The target is a bacterial protein containing the N-terminal domain of the co-chaperone DjlA. Its site is a largely helical surface where nonpolar side chains lie beside charged ones.

Target sequence: MDNQNTTNEFKIRILILLAIADKDFHKDEDKMIKSLLKKRNVDMQNYETIKNEIFNSEDNFDNLCRDSLKKINNEDDQQDLLKILFLLSMADLILHEDELRFIELCAVEWGIYGNNLKEMINN

Starting minibinder, 79 residues: MRRTVEELIREAQRAGDPFSGMIYFVLAPPRAESEEEFDRWVREGREWFRENGSERDRDDFEIVVEVLRAKLLERLRRR

A model of the two together, with the target as the first chain:
Amino acid sequence: MDNQNTTNEFKIRILILLAIADKDFHKDEDKMIKSLLKKRNVDMQNYETIKNEIFNSEDNFDNLCRDSLKKINNEDDQQDLLKILFLLSMADLILHEDELRFIELCAVEWGIYGNNLKEMINN
Amino acid sequence: MRRTVEELIREAQRAGDPFSGMIYFVLAPPRAESEEEFDRWVREGREWFRENGSERDRDDFEIVVEVLRAKLLERLRRR
């Protein structure tokens, strides 16, 4: 077994965490997550299990996010995932404050676009 | 606070980074108020990604366009 499968499972976790940041998980976001990850050859076998684990977790949301983000340490994966996070935030046609906060957390954790993203949130 | 589409495009151009450009450019289309406005955005986005994006960026853009077009059409028809 390899680190790519483990990394891919944390990609799934991070995208689901964004989708529930505003407390609603819509079928359009579910479909979009699946489409984007399948295009990247991510094995979706555990997708529903991971989704249920997150929905049932008693852990603090910020802790779940930080723990998952630390598992993505490849710079190309971090940049690609940040792009996917932005694409998903558009799925409801309104960029919600909680989604922007989550994206800022990702960008700051990975050191990517922190200043530009911070300006977008505050403006 | 919302920025205008033109402001977002100028910021992406000023940044000079394809990733930032992709993010700013893609944020504009959800605010389209007509199919014509949306179709114009799609054409501009395709041209931009042809010149500045990877194959993956172009594929992702088409996935986003498909979802957003369906949502836009549903919203417009409810009115």

Helices 2 and 4 of the binder form most of the starting interface. All structures and outcomes here come from computation, not experiment. Each mutant is built on, and compared with, the best design so far, called the template. Substitutions are always in the binder, and the residues they contact are the target's.

We begin with F19W + M22D + V26Y + K71L. In helix 2, F19 touches target L82, K83 and Y113, M22 touches K83, and V26 meets L87 and M90; in helix 4, K71 pairs with target D28. Following these substitutions, predicted binding is reduced. No reliable pose emerges, so none can be singled out.

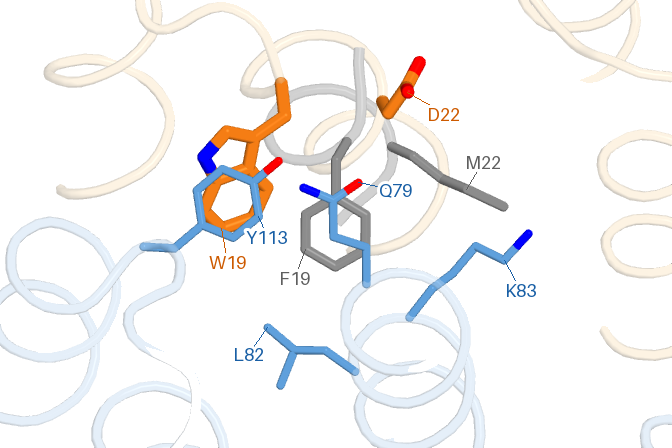
F19W and M22D, overlaid on the earlier pose near Q79, L82, K83 and Y113, with old side chains gray, new ones orange and target residues blue. Throughout, dashed lines are the polar contacts of just the one model drawn; a bond that most other predictions lack is treated as absent in the text.

In R3D + F19Y + R56Q + D60R, R3 starts against target N123, F19 against L82, K83 and Y113, and R56 between R40 and D80, while D60 forms salt bridges with R40 and K83. This variant is a weaker predicted binder than the template, with no dependable pose. Placing arginine at 60, facing positive charges, is one plausible cause.

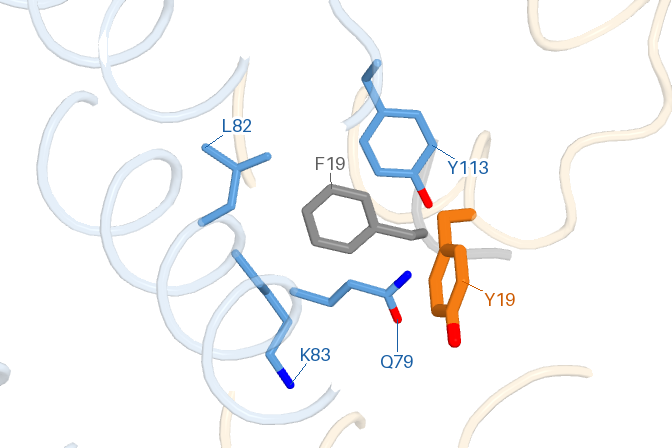
F19Y, overlaid on the earlier pose near target Q79, L82, K83 and Y113.

F19L alone replaces the ring lying against target L82, K83 and Y113. Under this substitution, modelled binding is worse, and the pose is uncertain. Leucine may offer too little surface to replace an aromatic ring.

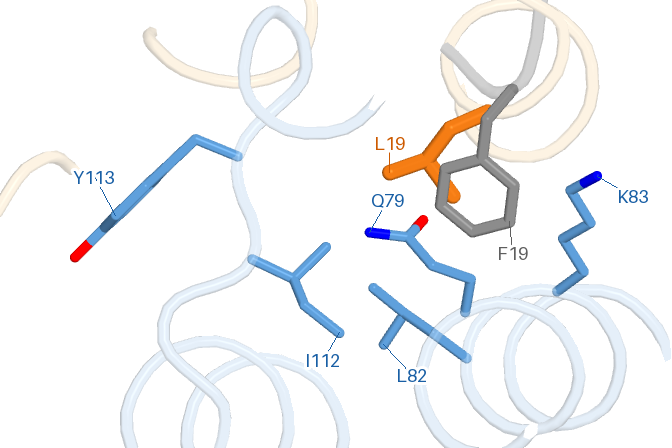
F19L near target Q79, L82, K83, I112 and Y113.

R56H alters a helix 4 arginine that pairs with target D80 but crowds the like charge of R40. According to the prediction, it binds worse than the template. The complex cannot be placed reliably, leaving the cause unclear.

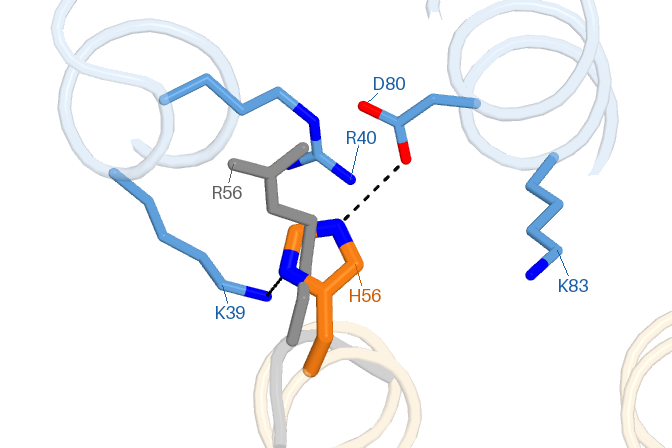
R56H near target K39, R40, D80 and K83.

Next comes R2L + L27V + D57N + D59P. R2 grazes target N123, L27 touches M90 and L95, and D57 and D59 pair with K83 and K39. The prediction classes this mutant as affinity-reducing, without a trustworthy pose. Lost salt bridges or a proline within helix 4 could be responsible.

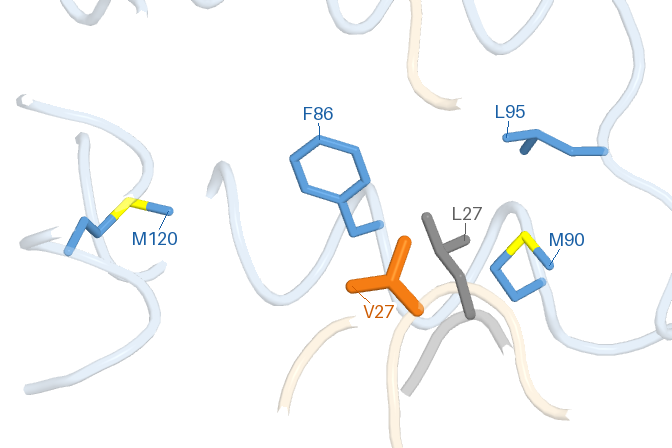
L27V near target F86, M90, L95 and M120.

R56Q, now alone, replaces the arginine beside target R40 and D80. Following R56Q, predicted binding is enhanced, and this becomes the template. Glutamine gives up the D80 salt bridge but still touches R40, without repulsion. Since histidine is also mostly neutral, glutamine's slim, flexible shape probably matters too.

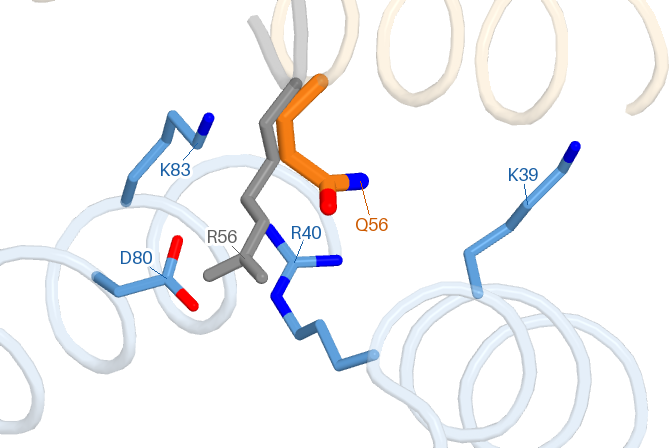
R56Q near target K39, R40, D80 and K83.

P30R changes a helix 2 proline resting against target L93. The variant is a stronger predicted binder than the template and is carried forward. Arginine lies against M90 and hydrogen-bonds to its backbone, so its reach and hydrogen-bond donors may explain the gain.

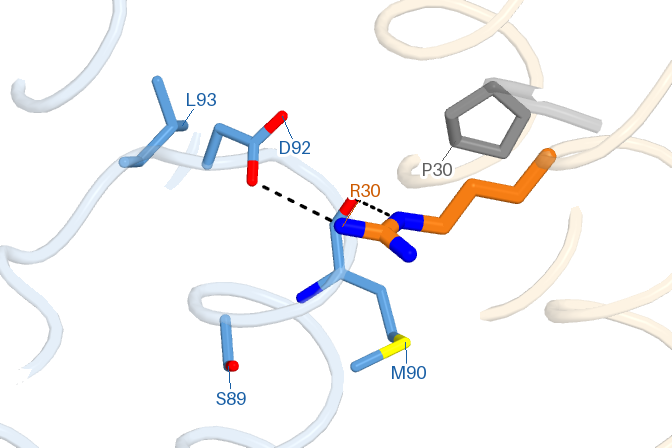
P30R near target S89, M90, D92 and L93.

Q56Y puts a ring in place of the glutamine touching target R40. Under Q56Y, computed binding is much worse. The residue now contacts K39 instead, hydrogen-bonding through its own backbone. As with histidine, a rigid ring seems to fit poorly here.

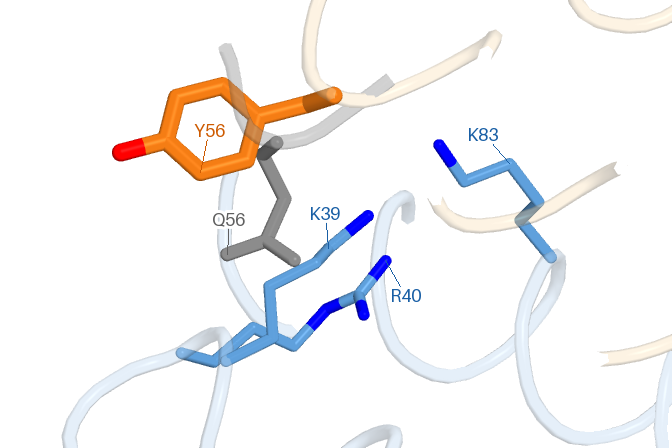
Q56Y near target K39, R40 and K83.

In M22L + I23V + Q56H + V64M, M22 starts against target K83 and L87, I23 against F86 and M120, Q56 against R40, and V64 against M32 and L87. This variant is predicted to bind far worse than the template. All four positions keep their partners and M64 adds M90 and A91, so the contacts give little explanation. H56 is a suspect, given its earlier result.

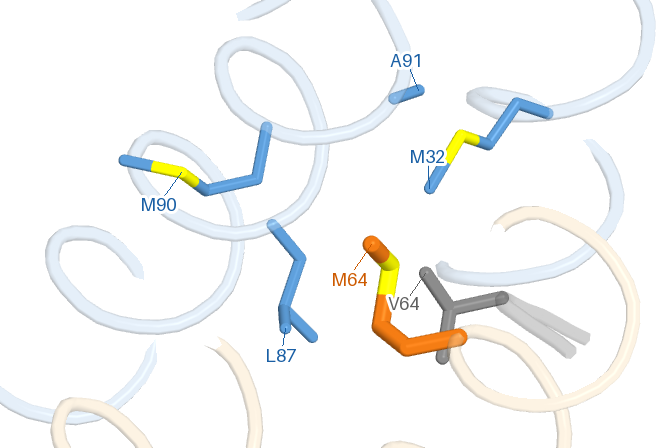
V64M near target M32, L87, M90 and A91.

Now consider R3Y + G21A + L27Q + K71R. In the template, R3 and G21 have no steady partners, L27 grazes target M90 and N123, and K71 hydrogen-bonds to the A91 backbone. The prediction classes this mutant as strongly affinity-enhancing, and it becomes the template.

Y3 lies against target N122, to which the backbones of binder M1 and Y3 hydrogen-bond. Q27 touches F86 and I121 and bonds to the backbone of M120 and N122. R71 pairs with D28 and touches D92 and L93, while A21 makes no steady contact. Gripping the target's C-terminal tail may be important, but the credit belongs to the set.

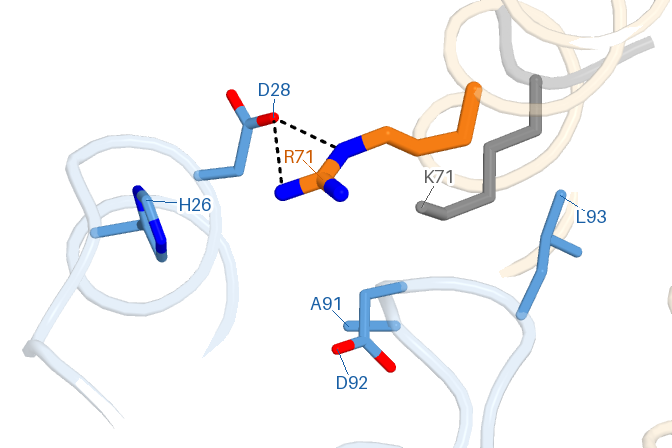
K71R near target H26, D28, A91, D92 and L93.

V64K introduces a charge where valine meets target L87. Following V64K, predicted binding is sharply reduced. Lysine bonds to the backbone of L87 and S89, but binder M1 and Y3 lose N122. Burying a charge among nonpolar residues probably costs more than the new bonds repay.

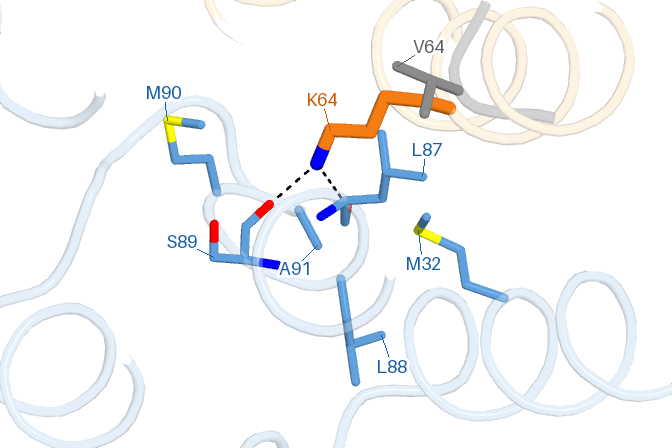
V64K near target M32, L87, L88, S89, M90 and A91.

Q27R replaces the glutamine touching target F86 and I121 and bonded to the M120 and N122 backbone. This variant is a much weaker predicted binder than the template. Arginine instead reaches N123 and the E119 backbone, and binder M1 and Y3 release N122. It may be too long, and unlike glutamine's amide, it cannot accept hydrogen bonds.

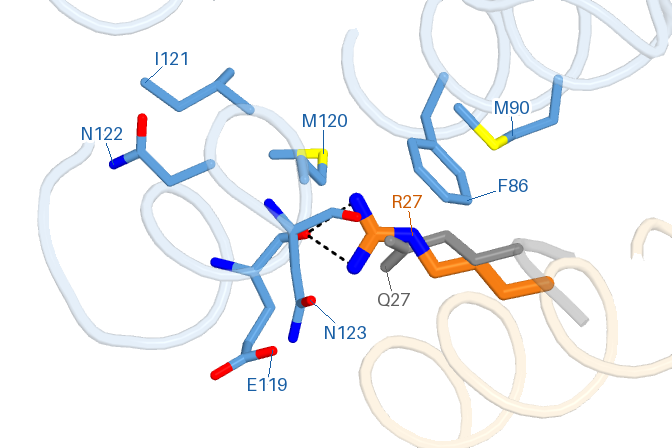
Q27R near target F86, M90 and E119 through N123.

Y24V shrinks a helix 2 side chain lying against target M120. Under Y24V, modelled binding is far worse. Valine hardly reaches M120, and binder M1 and Y3 again lose N122, suggesting that the ring helps position the tail.

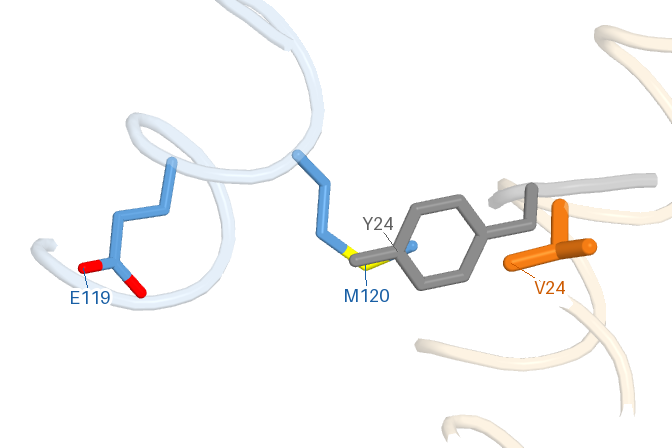
Y24V near target E119 and M120.

Y3Q removes the ring that meets target N122 from the binder's N-terminal loop. According to the prediction, it binds much worse than the template. Glutamine touches N123 instead, and binder M1 loses its bond to N122. Although the lost hydrogen bonds use the binder's backbone, the ring may hold that backbone in place.

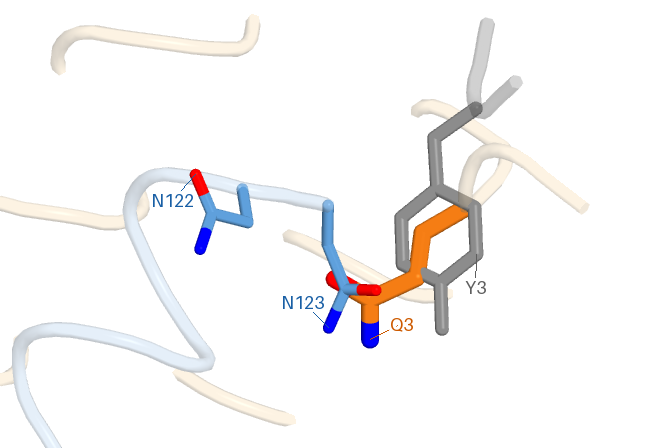
Y3Q near target N122 and N123.

F19W, now alone, enlarges the ring against target L82, K83 and Y113. The prediction classes it as roughly affinity-neutral, so the template stays. Tryptophan keeps L82 and K83, trades Y113 for Q79 and M120, and bonds to the Q79 backbone. Alongside the leucine result on an earlier template, this suggests a preference for aromatic bulk.

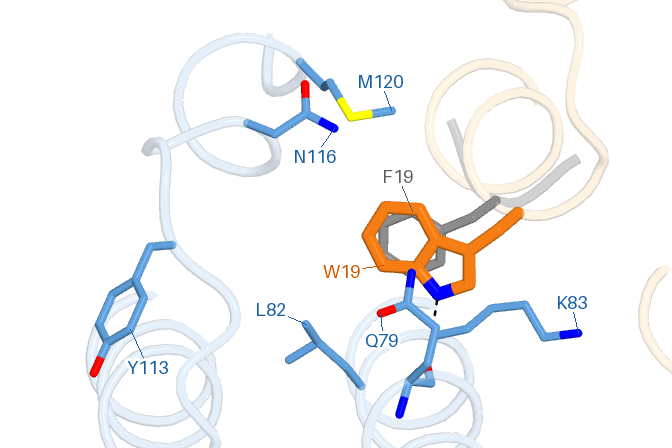
F19W near target Q79, L82, K83, Y113, N116 and M120.

R71D reverses the charge of the residue that pairs with target D28 and touches D92 and L93. Following R71D, predicted binding is greatly reduced. Only the L93 contact survives, and the acidic neighbours probably repel aspartate.

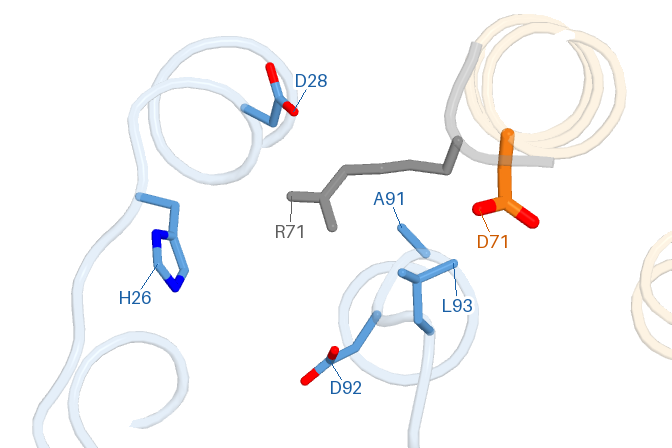
R71D near target H26, D28, A91, D92 and L93.

Y3H puts a smaller ring where tyrosine meets target N122. In predicted binding, the variant differs little from the template, which is retained. Histidine preserves both the contact and the backbone hydrogen bond, supporting the idea that a flat ring is what counts.

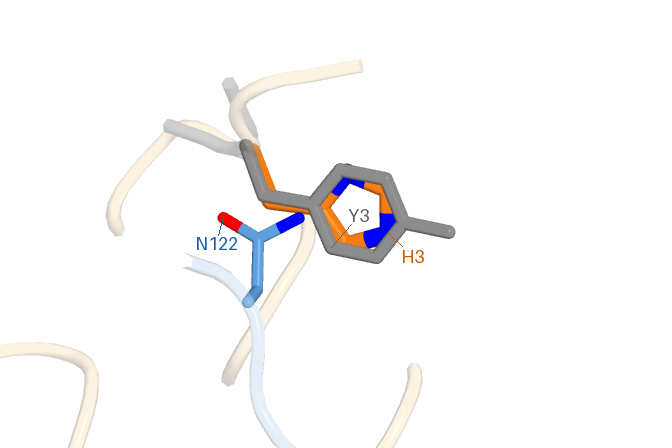
Y3H beside target N122.

L8K changes a helix 1 leucine that only brushes target N122. Under L8K, computed binding is much worse. Lysine skims E119 and N123, while binder M1 and Y3 lose N122. So slight a contact hardly explains the drop; leucine may instead support the binder's own fold.

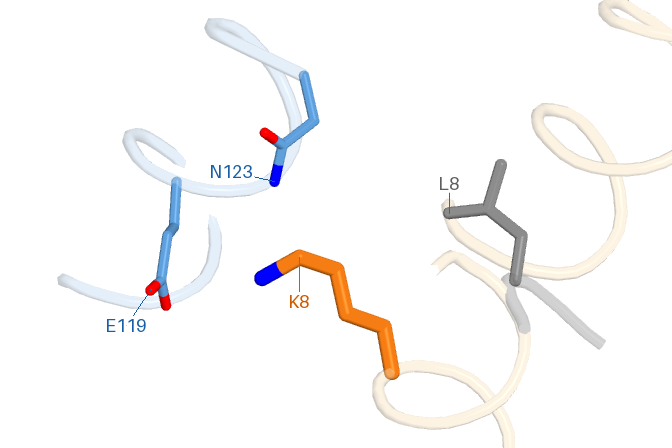
L8K near target E119 and N123, with the old binder overlaid on the new pose.

D60N neutralizes the aspartate that touches target L36 and L87, bridges R40 and K83, and sits near D80. According to the prediction, it binds far worse than the template. Asparagine keeps only L36. Because the shapes are so similar, the negative charge probably matters, outweighing any repulsion from D80.

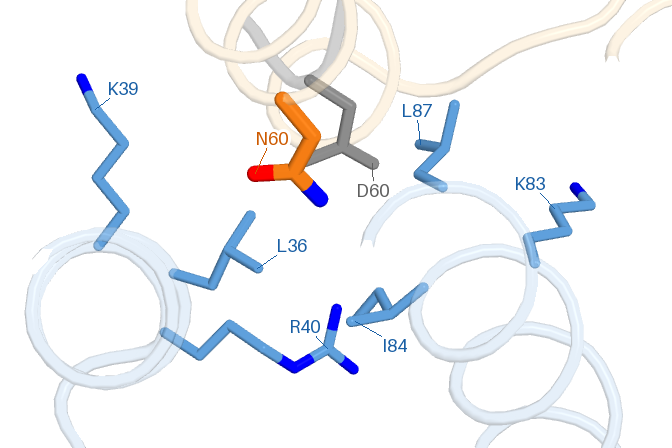
D60N near target L36, K39, R40, K83, I84 and L87.

The best design overall is R3Y + G21A + L27Q + P30R + R56Q + K71R. It has a confidently modelled interface and is predicted to bind far better than the start.

Final sequence: MRYTVEELIREAQRAGDPFSAMIYFVQAPRRAESEEEFDRWVREGREWFRENGSEQDRDDFEIVVEVLRARLLERLRRR

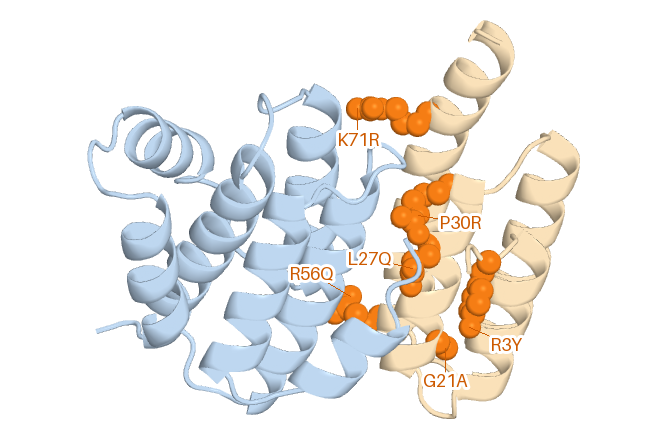
The final complex, target pale blue and binder pale orange, with side chains that differ from the start as orange spheres.

The predictions favor nonpolar cover for the target's central patch around F86, L87 and M90, supplied by binder I23, V26 and V64, with an aromatic ring at 19 against target L82 and K83. Around it, they favor matched charges: aspartate at binder 60 for target R40 and K83, and a positive side chain at 71 for D28. Glutamine suits binder 56, beside target R40, and arginine suits 30, beside M90. The target's tail, M120 to N123, appears best held by tyrosine or histidine at binder 3, a large side chain at 24 and glutamine at 27.

The predictions argue against rings at binder 56, lysine at 8 or 64, arginine at 27, an acid at 71, smaller aliphatic residues at 19 or 24, and losing the ring at 3 or the charge at 60. They also caution against valuing a new hydrogen bond in isolation, since several mutants gain one while losing the hold on target N122, and are predicted to bind much more weakly.